The target is an acylphosphatase from Pezizomycotina fungi. The binding site centers on two of its loops, together with the neighboring helices and strands.

Target sequence: MSNLKRIAFTVHGTVQGVGFRAFVQRKASHYGITGYVKNTSDGKVAGEAQGDPDSLKKLTADLNSGPRSAHVVKVETKELQPKEGERSFEA

Starting binder, an antibody Fv: VH: EVKLVESGGGLVAPGGSLKLSCAASGFTFSDSDMSWVRQTPEKRLEWVAYITSDGDNTYYPDTVKGRFTISRDNAKNTLYLQMSSLKSEDTAIYYCIRIDDDSAYWGQGTTLTVSS VL: DVLMTQTPLSLPVSLGDQASISCRSSQTFLNSNGKNYVEWYLQKPGQSPKLLIYRTSNRVSGVPDRFSGSGSGTDFTLKISRVEAEDLGVYYCFQIYQMRYTFGGGTKLEIK

A model of the two together, with the target as the first chain:
Amino acid sequence: MSNLKRIAFTVHGTVQGVGFRAFVQRKASHYGITGYVKNTSDGKVAGEAQGDPDSLKKLTADLNSGPRSAHVVKVETKELQPKEGERSFEA
Amino acid sequence: EVKLVESGGGLVAPGGSLKLSCAASGFTFSDSDMSWVRQTPEKRLEWVAYITSDGDNTYYPDTVKGRFTISRDNAKNTLYLQMSSLKSEDTAIYYCIRIDDDSAYWGQGTTLTVSS
Amino acid sequence: DVLMTQTPLSLPVSLGDQASISCRSSQTFLNSNGKNYVEWYLQKPGQSPKLLIYRTSNRVSGVPDRFSGSGSGTDFTLKISRVEAEDLGVYYCFQIYQMRYTFGGGTKLEIK
């Protein structure tokens, strides 16, 4: 029995150096989502998020909006197998 | 209650320097991006500087780039603006701004006058 | 540079009137959700500016529902359905585009 869903996400745009990782961590923690977010070497923001489907829908909407200084062009997501024992969202 | 108190404004001759401070309370300072915005005597609002919550990234418009430096001390809950090579055009009220995800909070401002 | 042009510069009204303030951006900036974002601030006499509307149409908590924002592309509008005395002051629009933070020139809402 598992209601948990896991996604990988990649955020394109002007998304580094604009407080994006902190924004994602705050939103994910508020929704009870576990996972991580990082800056990539090619200028994107990427990570994985795990939680109930409704919470992931909310987080995905936040990824498309971004923090106020960001300009998000595209958010790509891919379903993954859930992980066990993950307790926090790391940035 | 969010509280932002700017200080350090005053009268400075052209070419001079001045450092503004902003004392923050009522929120977790280290979680917030911060900004400085100034209001000219003509009542125009002009963005001056931006700093991310961890202090790793700063941004400036061309009008002040190279002359102004935004910084923060998260242990002291204080935001700073170091200004140098001041010009008469820099005369303004300088506001400290906390950036929230769905809001922004402004201090009451501190006045800089650059006059010969 | 992005330019934000507000009209009118001065808007005299009677209490209870509807007021409408326009803001035009020199460039269009759309997020992946197809939306362009403008903010609206009110500076009451003797006070610092306060944010009223973010992301074009969302009211900040505590802002009365007589305030509404709308717009798309380069054209944005703030409407006040019934002006009250506490609404008087100067309104500014604001946009962020590629780390450029631009305010409009302001619109003074005042009594006729």

Every structure and binding outcome here is computed, not measured. Numbering runs sequentially along each chain rather than by an antibody scheme. All changes are in the binder, whose residues are marked heavy or light; unmarked residues are the target's. Each design modifies the best one so far, the incumbent.

## Design 1

Heavy Y50N replaces a CDR-H2 tyrosine that rests against Ser69 and hydrogen-bonds to it. Light F29Y and Y37L alter CDR-L1 residues that graze His71 and Ser65, respectively. The predicted affinity trails the incumbent's. No reliable pose emerges, so the cause is unresolved, though losing the ring beside Ser69 may contribute.

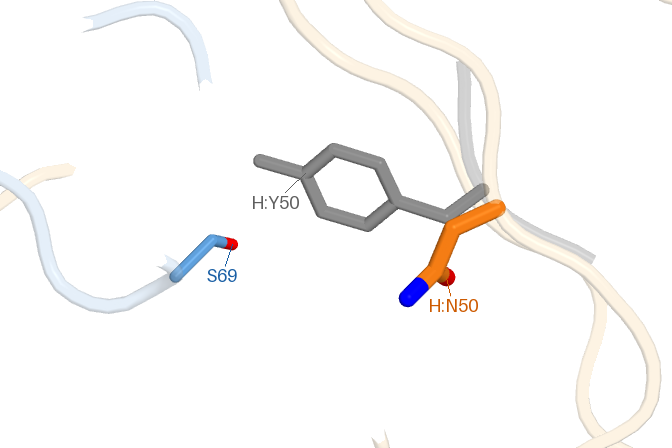
Heavy Y50N near Ser69, with the old side chain gray, the new one orange and target residues blue. Only one of the repeated predictions is pictured each time, with dashes for its possible hydrogen bonds; some don't hold up in repeat predictions, and the text doesn't count them.

## Design 2

Heavy D31E and D100F replace aspartates whose backbones hydrogen-bond to Arg26 and Arg68, respectively. Heavy S53K and light F29M alter slight contacts with Ala22 and His71. In the model, the set appears to compromise binding. The pose is too uncertain to interpret, but removing an acid and adding a lysine may suit these arginines poorly.

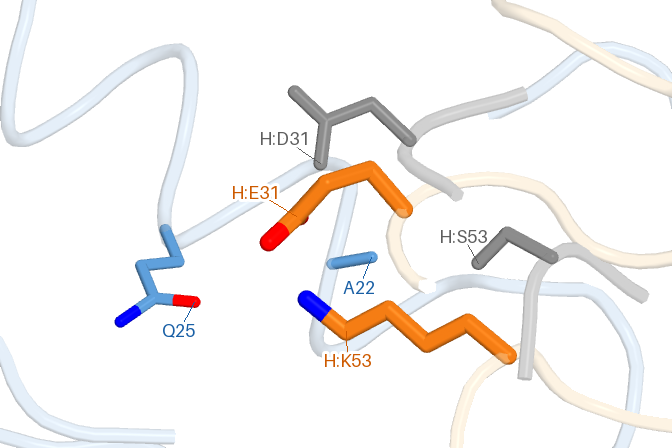
Heavy S53K and D31E with Ala22 and Gln25.

## Design 3

Heavy D33S shortens a CDR-H1 residue that brushes Val18 and Gly19, and light L30V one whose backbone bonds to His71. This binder is predicted to engage the target about as tightly as the incumbent, which stays. Heavy Ser33 makes no steady contact, and heavy Tyr50 loses its Ser69 bond. Light Val30 keeps the His71 bond, which needs no particular side chain.

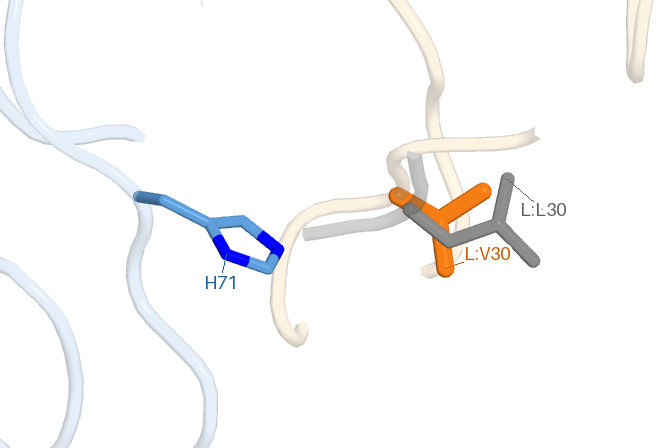
Light L30V beside His71.

## Design 4

Heavy Y50F removes the hydroxyl from the ring that bonds to Ser69, and light N33G removes a side chain skimming Asn64 and Ser65. In silico, affinity improves, and this design becomes the incumbent. Heavy Phe50 still lies against Ser69, so the hydroxyl seems dispensable. Light Gly33 has no steady contact, light Ser32 loses its Asn64 bonds, and heavy Ile99 settles against Arg68. These shifts do not clearly explain the gain.

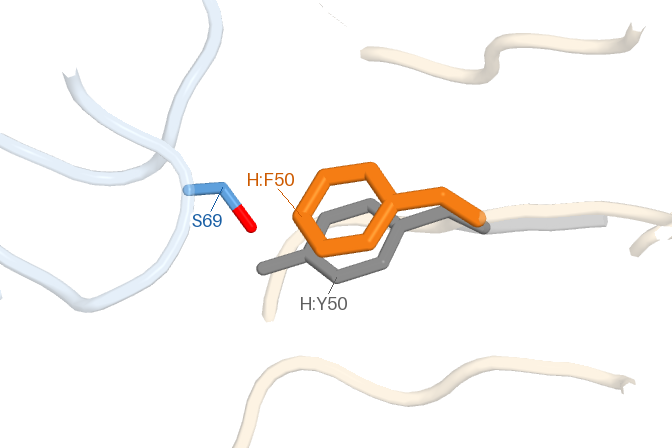
Heavy Y50F beside Ser69.

## Design 5

In CDR-H3, heavy I99F and D102Y replace residues that respectively press on and graze Arg68. Heavy D101E lengthens an acid that touches Phe23 and pairs with Arg26 and Lys27, while light Y37F alters a residue without steady contact. The computed affinity roughly equals the incumbent's, and nothing is retained. Heavy Phe99 still meets Arg68, and heavy Glu101 keeps Phe23 and Lys27 but loses Arg26. Extra aromatic bulk brings no evident net benefit.

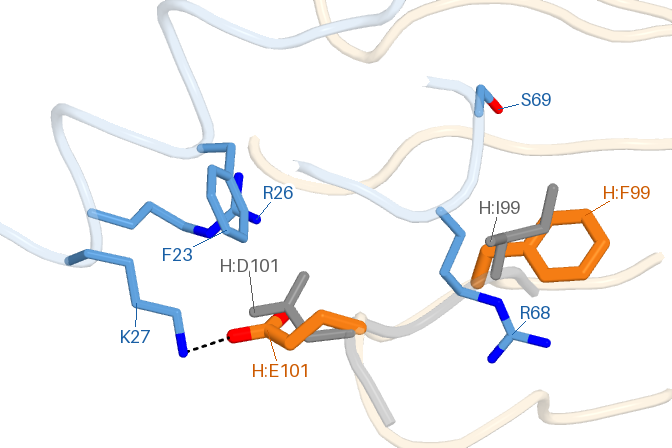
Heavy D101E and I99F with Phe23, Arg26, Lys27 and Arg68.

## Design 6

Heavy I99E puts an acid in place of the isoleucine against Arg68. Heavy D33E extends the residue near Val18 and Gly19, and light Y37W enlarges one with no steady partner. The changes appear to boost predicted binding, and all three are carried forward.

Heavy Glu99 forms a salt bridge with Arg68, which light Glu39 has paired with from the start. Light Tyr41, Phe94 and Ile96 also engage this arginine, while the backbones of heavy Asp100 and Ser103 release it. The other two new residues make little or no contact. Charge pairing is therefore the likeliest explanation, although it is not tested alone.

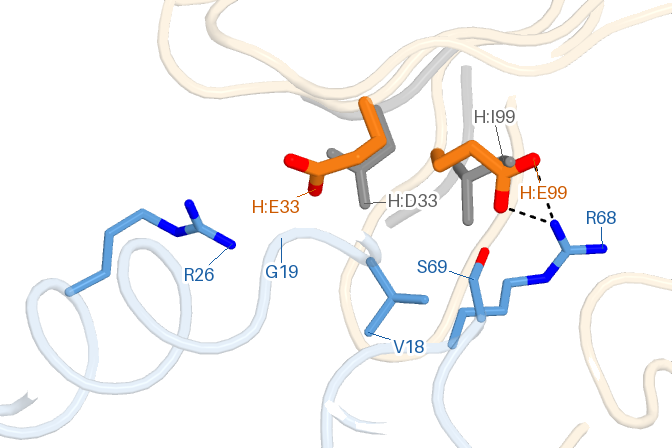
Heavy I99E and D33E with Val18, Gly19 and Arg68.

## Design 7

Light R55H replaces the CDR-L2 arginine bonded to the Gly66 backbone, and light Y101N the CDR-L3 tyrosine bonded to Ser69. The modelled binder engages the target less tightly than the incumbent does. Light His55 only brushes Ser65, and light Asn101 has no steady contact. Both shorter side chains probably fall short of their former partners.

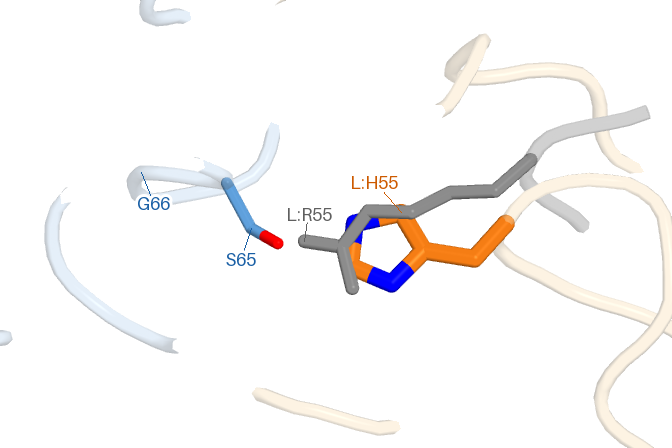
Light R55H near Ser65 and Gly66.

## Design 8

Heavy S103F and light Q98H place rings at positions that only graze Arg68 and Thr14, respectively. In silico, affinity is on par with the incumbent's, and the pair is not adopted. Light His98 hydrogen-bonds to Thr14 and nestles against it and His71, while heavy Phe103 stays peripheral. Light Ser32 also regains bonds to Asn64 and Val72. Why these added contacts yield no gain is unclear.

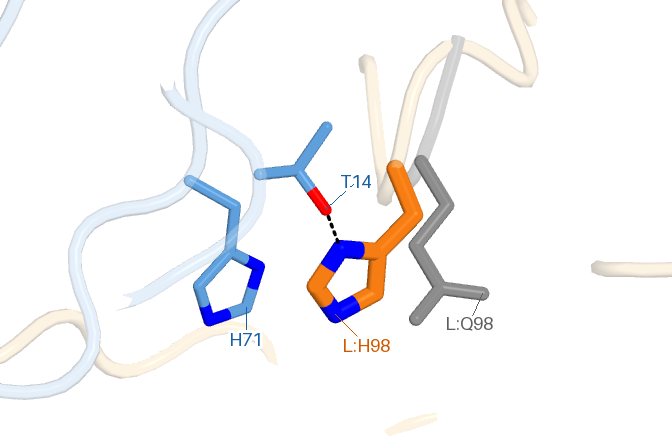
Light Q98H with Thr14 and His71.

## Design 9

Heavy D31N neutralizes an acid now only skimming Arg26, heavy S53T alters a residue without steady contact, and light R55K replaces the Gly66 partner. The predicted affinity falls below the incumbent's. Light Lys55 bonds to Ser65 instead, heavy Asn31 bonds to Arg26 through its backbone, and heavy Thr53 brushes Ala22. The lost Gly66 bond, shared with design 7, or the lost negative charge could be responsible.

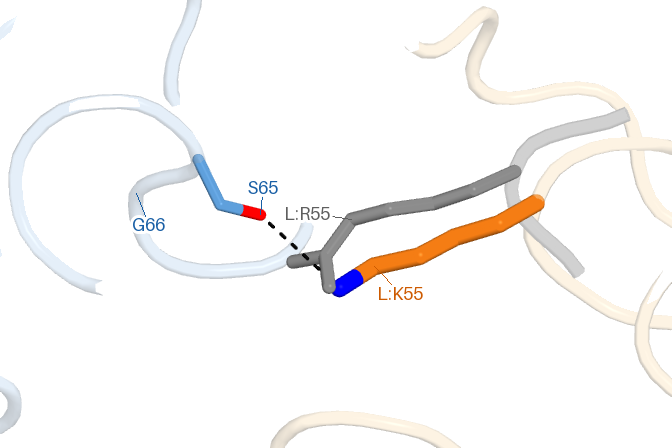
Light R55K with Ser65 and Gly66.

## Design 10

Heavy N57A trims the CDR-H2 residue lying against Gly17, and heavy A104K adds a long cation at the margin of Arg68. The pair appears to compromise modelled binding severely. No dependable pose results. Repulsion from Arg68 and lost cover over Gly17 are both plausible causes.

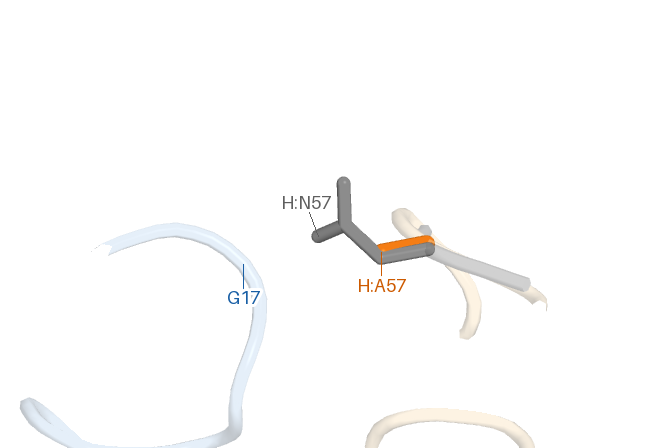
Heavy N57A beside Gly17.

## Design 11

Heavy T52V alters a Val18 contact, and heavy S53A a residue with no steady partner. Light S32M enlarges a side chain grazing His71 and Val73, while light Y101T replaces the tyrosine bonded to Ser69. This binder is predicted to engage far less tightly than the incumbent. Heavy Val52 keeps Val18, but light Met32 merely skims Asn64, Val72 and Val73. Light Thr101 loses Ser69, as does light Ile96, suggesting weakened support for that loop.

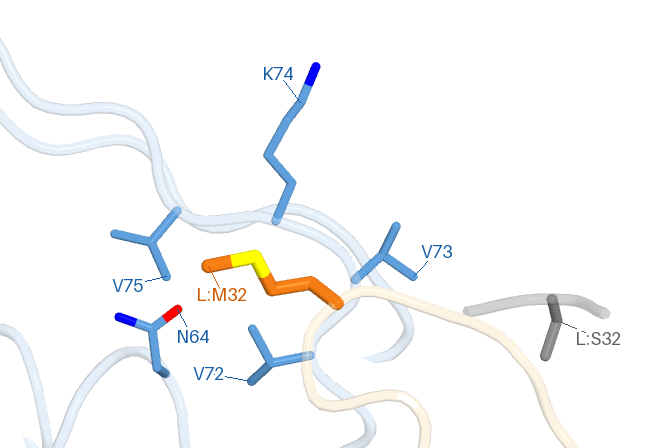
Light S32M near Asn64, Val72 and Val73, with the old binder overlaid on the new pose.

## Design 12

Heavy N57R and Y59R replace two residues covering Gly17, the tyrosine also bonding to its backbone. Light G33Y and G34V add side chains at the edge of the His71–Val73 strand. In silico, affinity declines sharply. Heavy Arg57 keeps Gly17, but heavy Arg59 loses the bond, and light Arg55 releases Gly66. Both new light side chains reach Val73, and heavy Asp56 pairs with Arg21. These gains may be outweighed by added positive charge or by strain from replacing flexible glycines.

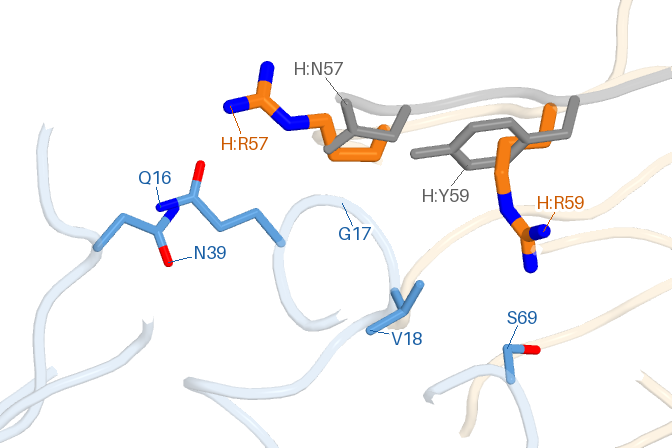
Heavy Y59R and N57R with Gly17, Val18 and Ser69.

## Design 13

Heavy D31S, E33W and D56G remove three acids: the first brushes Arg26, the second brushes Val18 and Gly19, and the third has no steady contact. The computed affinity lags far behind the incumbent's. The complex cannot be placed with confidence. Tryptophan may crowd the Val18 loop, and the lost charge may reduce attraction to this basic site.

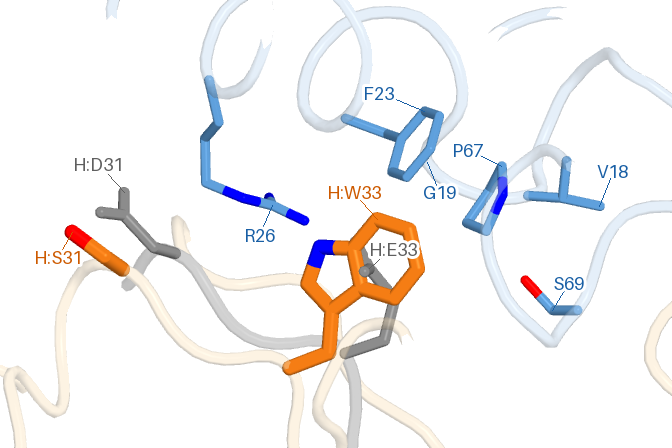
Heavy E33W and D31S with Val18, Gly19 and Arg26.

## Design 14

Heavy D100E lengthens an acid at the fringe of Arg68, and light Y101I replaces the tyrosine bonded to Ser69. Predicted binding appears greatly compromised. Heavy Glu100 remains marginal, whereas light Ile101 has no steady contact. Asparagine, threonine and isoleucine all lose Ser69 from this position, suggesting that tyrosine's reach and hydroxyl matter, though each comes with other changes.

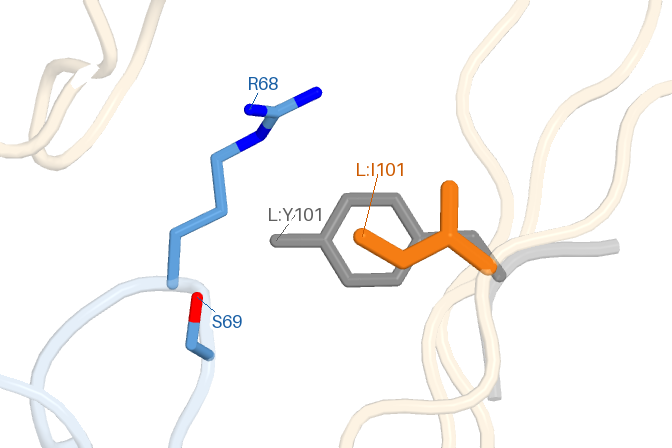
Light Y101I near Arg68 and Ser69.

## Design 15

Heavy N57H and Y59L replace the pair over Gly17, and light E39W replaces an acid salt-bridged to Arg68. The binder is expected to engage much less tightly than the incumbent. No trustworthy pose is found. Leucine cannot supply tyrosine's hydrogen bond, and tryptophan cannot balance arginine's charge; either may contribute.

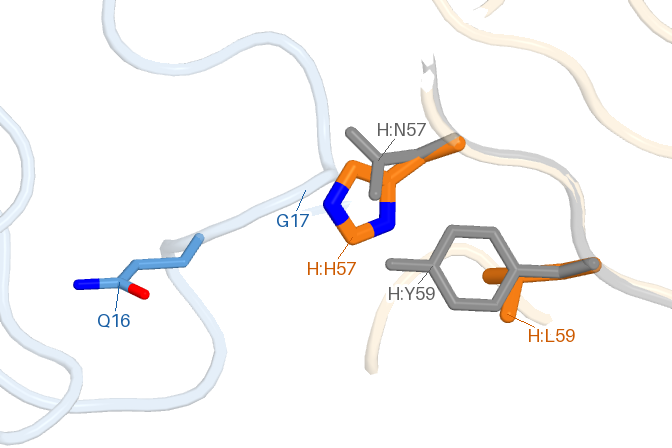
Heavy N57H and Y59L near Gln16 and Gly17, with the variant overlaid on the earlier design's pose.

## Design 16

Heavy E33L removes the acid grazing Val18 and Gly19, and light M99L replaces a methionine touching both Val18 and Ser69. In silico, affinity declines. Heavy Leu33 gains no contact, light Leu99 keeps only Val18, and light Phe94 leaves Arg68. Branched leucine may span the two loops less well than flexible methionine, though the lost charge could also count.

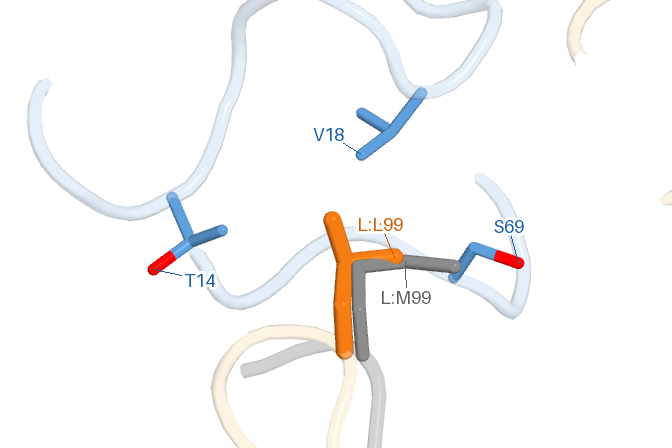
Light M99L with Thr14, Val18 and Ser69.

## Design 17

Heavy T52N replaces a Val18 contact, and light S32A removes a hydroxyl near His71 and Val73. Heavy S103F and light Q98H return, at positions grazing Arg68 and Thr14. The predicted affinity far exceeds the incumbent's, and all four changes are kept.

Light Ala32 fits against Asn64, Val72 and Val73 and makes a backbone-to-backbone bond with Val72. Light His98 again engages Thr14 and His71. Heavy Asn52 only brushes Gly17, while heavy Glu33 and Phe50 close on Val18, and heavy Tyr59 moves its bond to the Gln16 backbone. The Gly66 bond and Lys27 salt bridge disappear, so neither seems essential.

Since design 8 is neutral, the gain apparently requires heavy T52N, light S32A or both. A small nonpolar side chain plausibly lets CDR-L1 sit snugly against the valines.

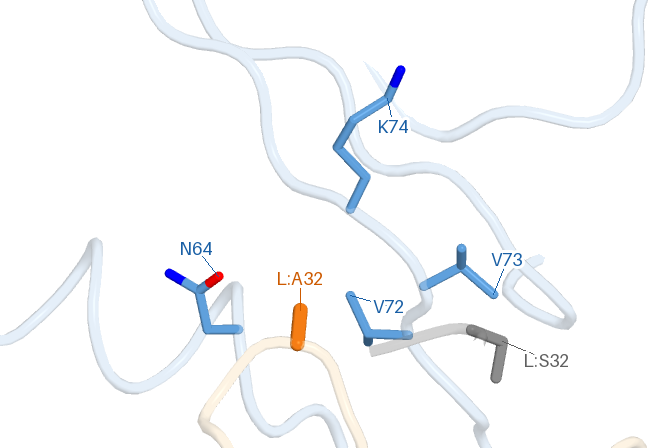
Light S32A with Asn64, Val72 and Val73, with the old binder overlaid on the new pose.

## Design 18

Heavy E33W replaces the glutamate now against Val18, heavy F103S reverts a marginal Arg68 contact, and light H98N replaces the partner of Thr14 and His71. The set appears to weaken predicted binding drastically. The pose is again uncertain. Both designs with heavy Trp33 behave this way, suggesting excess bulk, although losing the histidine may also matter.

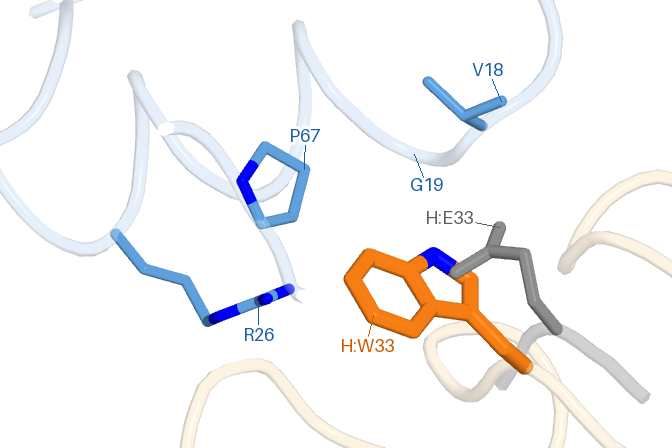
Heavy E33W near Val18, Gly19, Arg26 and Pro67.

## Final design and target preferences

Design 17 is the best overall, with a confidently modelled interface and predicted binding far above the start. It carries heavy D33E, Y50F, T52N, I99E and S103F, and light S32A, N33G, Y37W and Q98H.

Final sequence: VH: EVKLVESGGGLVAPGGSLKLSCAASGFTFSDSEMSWVRQTPEKRLEWVAFINSDGDNTYYPDTVKGRFTISRDNAKNTLYLQMSSLKSEDTAIYYCIREDDDFAYWGQGTTLTVSS VL: DVLMTQTPLSLPVSLGDQASISCRSSQTFLNAGGKNWVEWYLQKPGQSPKLLIYRTSNRVSGVPDRFSGSGSGTDFTLKISRVEAEDLGVYYCFQIYHMRYTFGGGTKLEIK

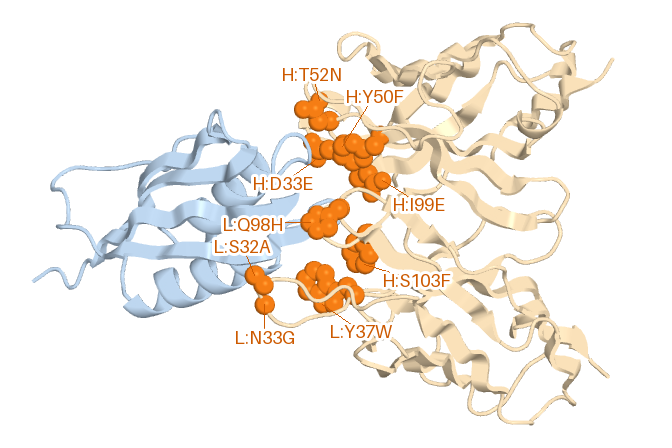
The final complex, with the target pale blue, the binder pale orange and side chains that differ from the start as orange spheres.

The predictions favor acids facing the target's arginines: heavy Glu99 and light Glu39 around Arg68, supported by a hydrogen bond from light Tyr41, and heavy Asp101 at Arg26. At Ser69 they favor the long hydrogen-bonding side chain of light Tyr101, with heavy Phe50 and light Met99 providing nonpolar contact to both Ser69 and Val18. Heavy Asn57 and Tyr59 cover the Gln16–Val18 loop, the tyrosine bonding to its backbone. Small residues at light 32 and 33 allow backbone bonds to Val72 and Asn64, while light His98 offers a polar ring to Thr14 and His71.

The predictions disfavor added positive charge, tryptophan at heavy 33, bulk at light 32–34, and replacement of heavy Tyr59, light Glu39 or light Tyr101. Because every design combines several changes, these position-level preferences remain inferences.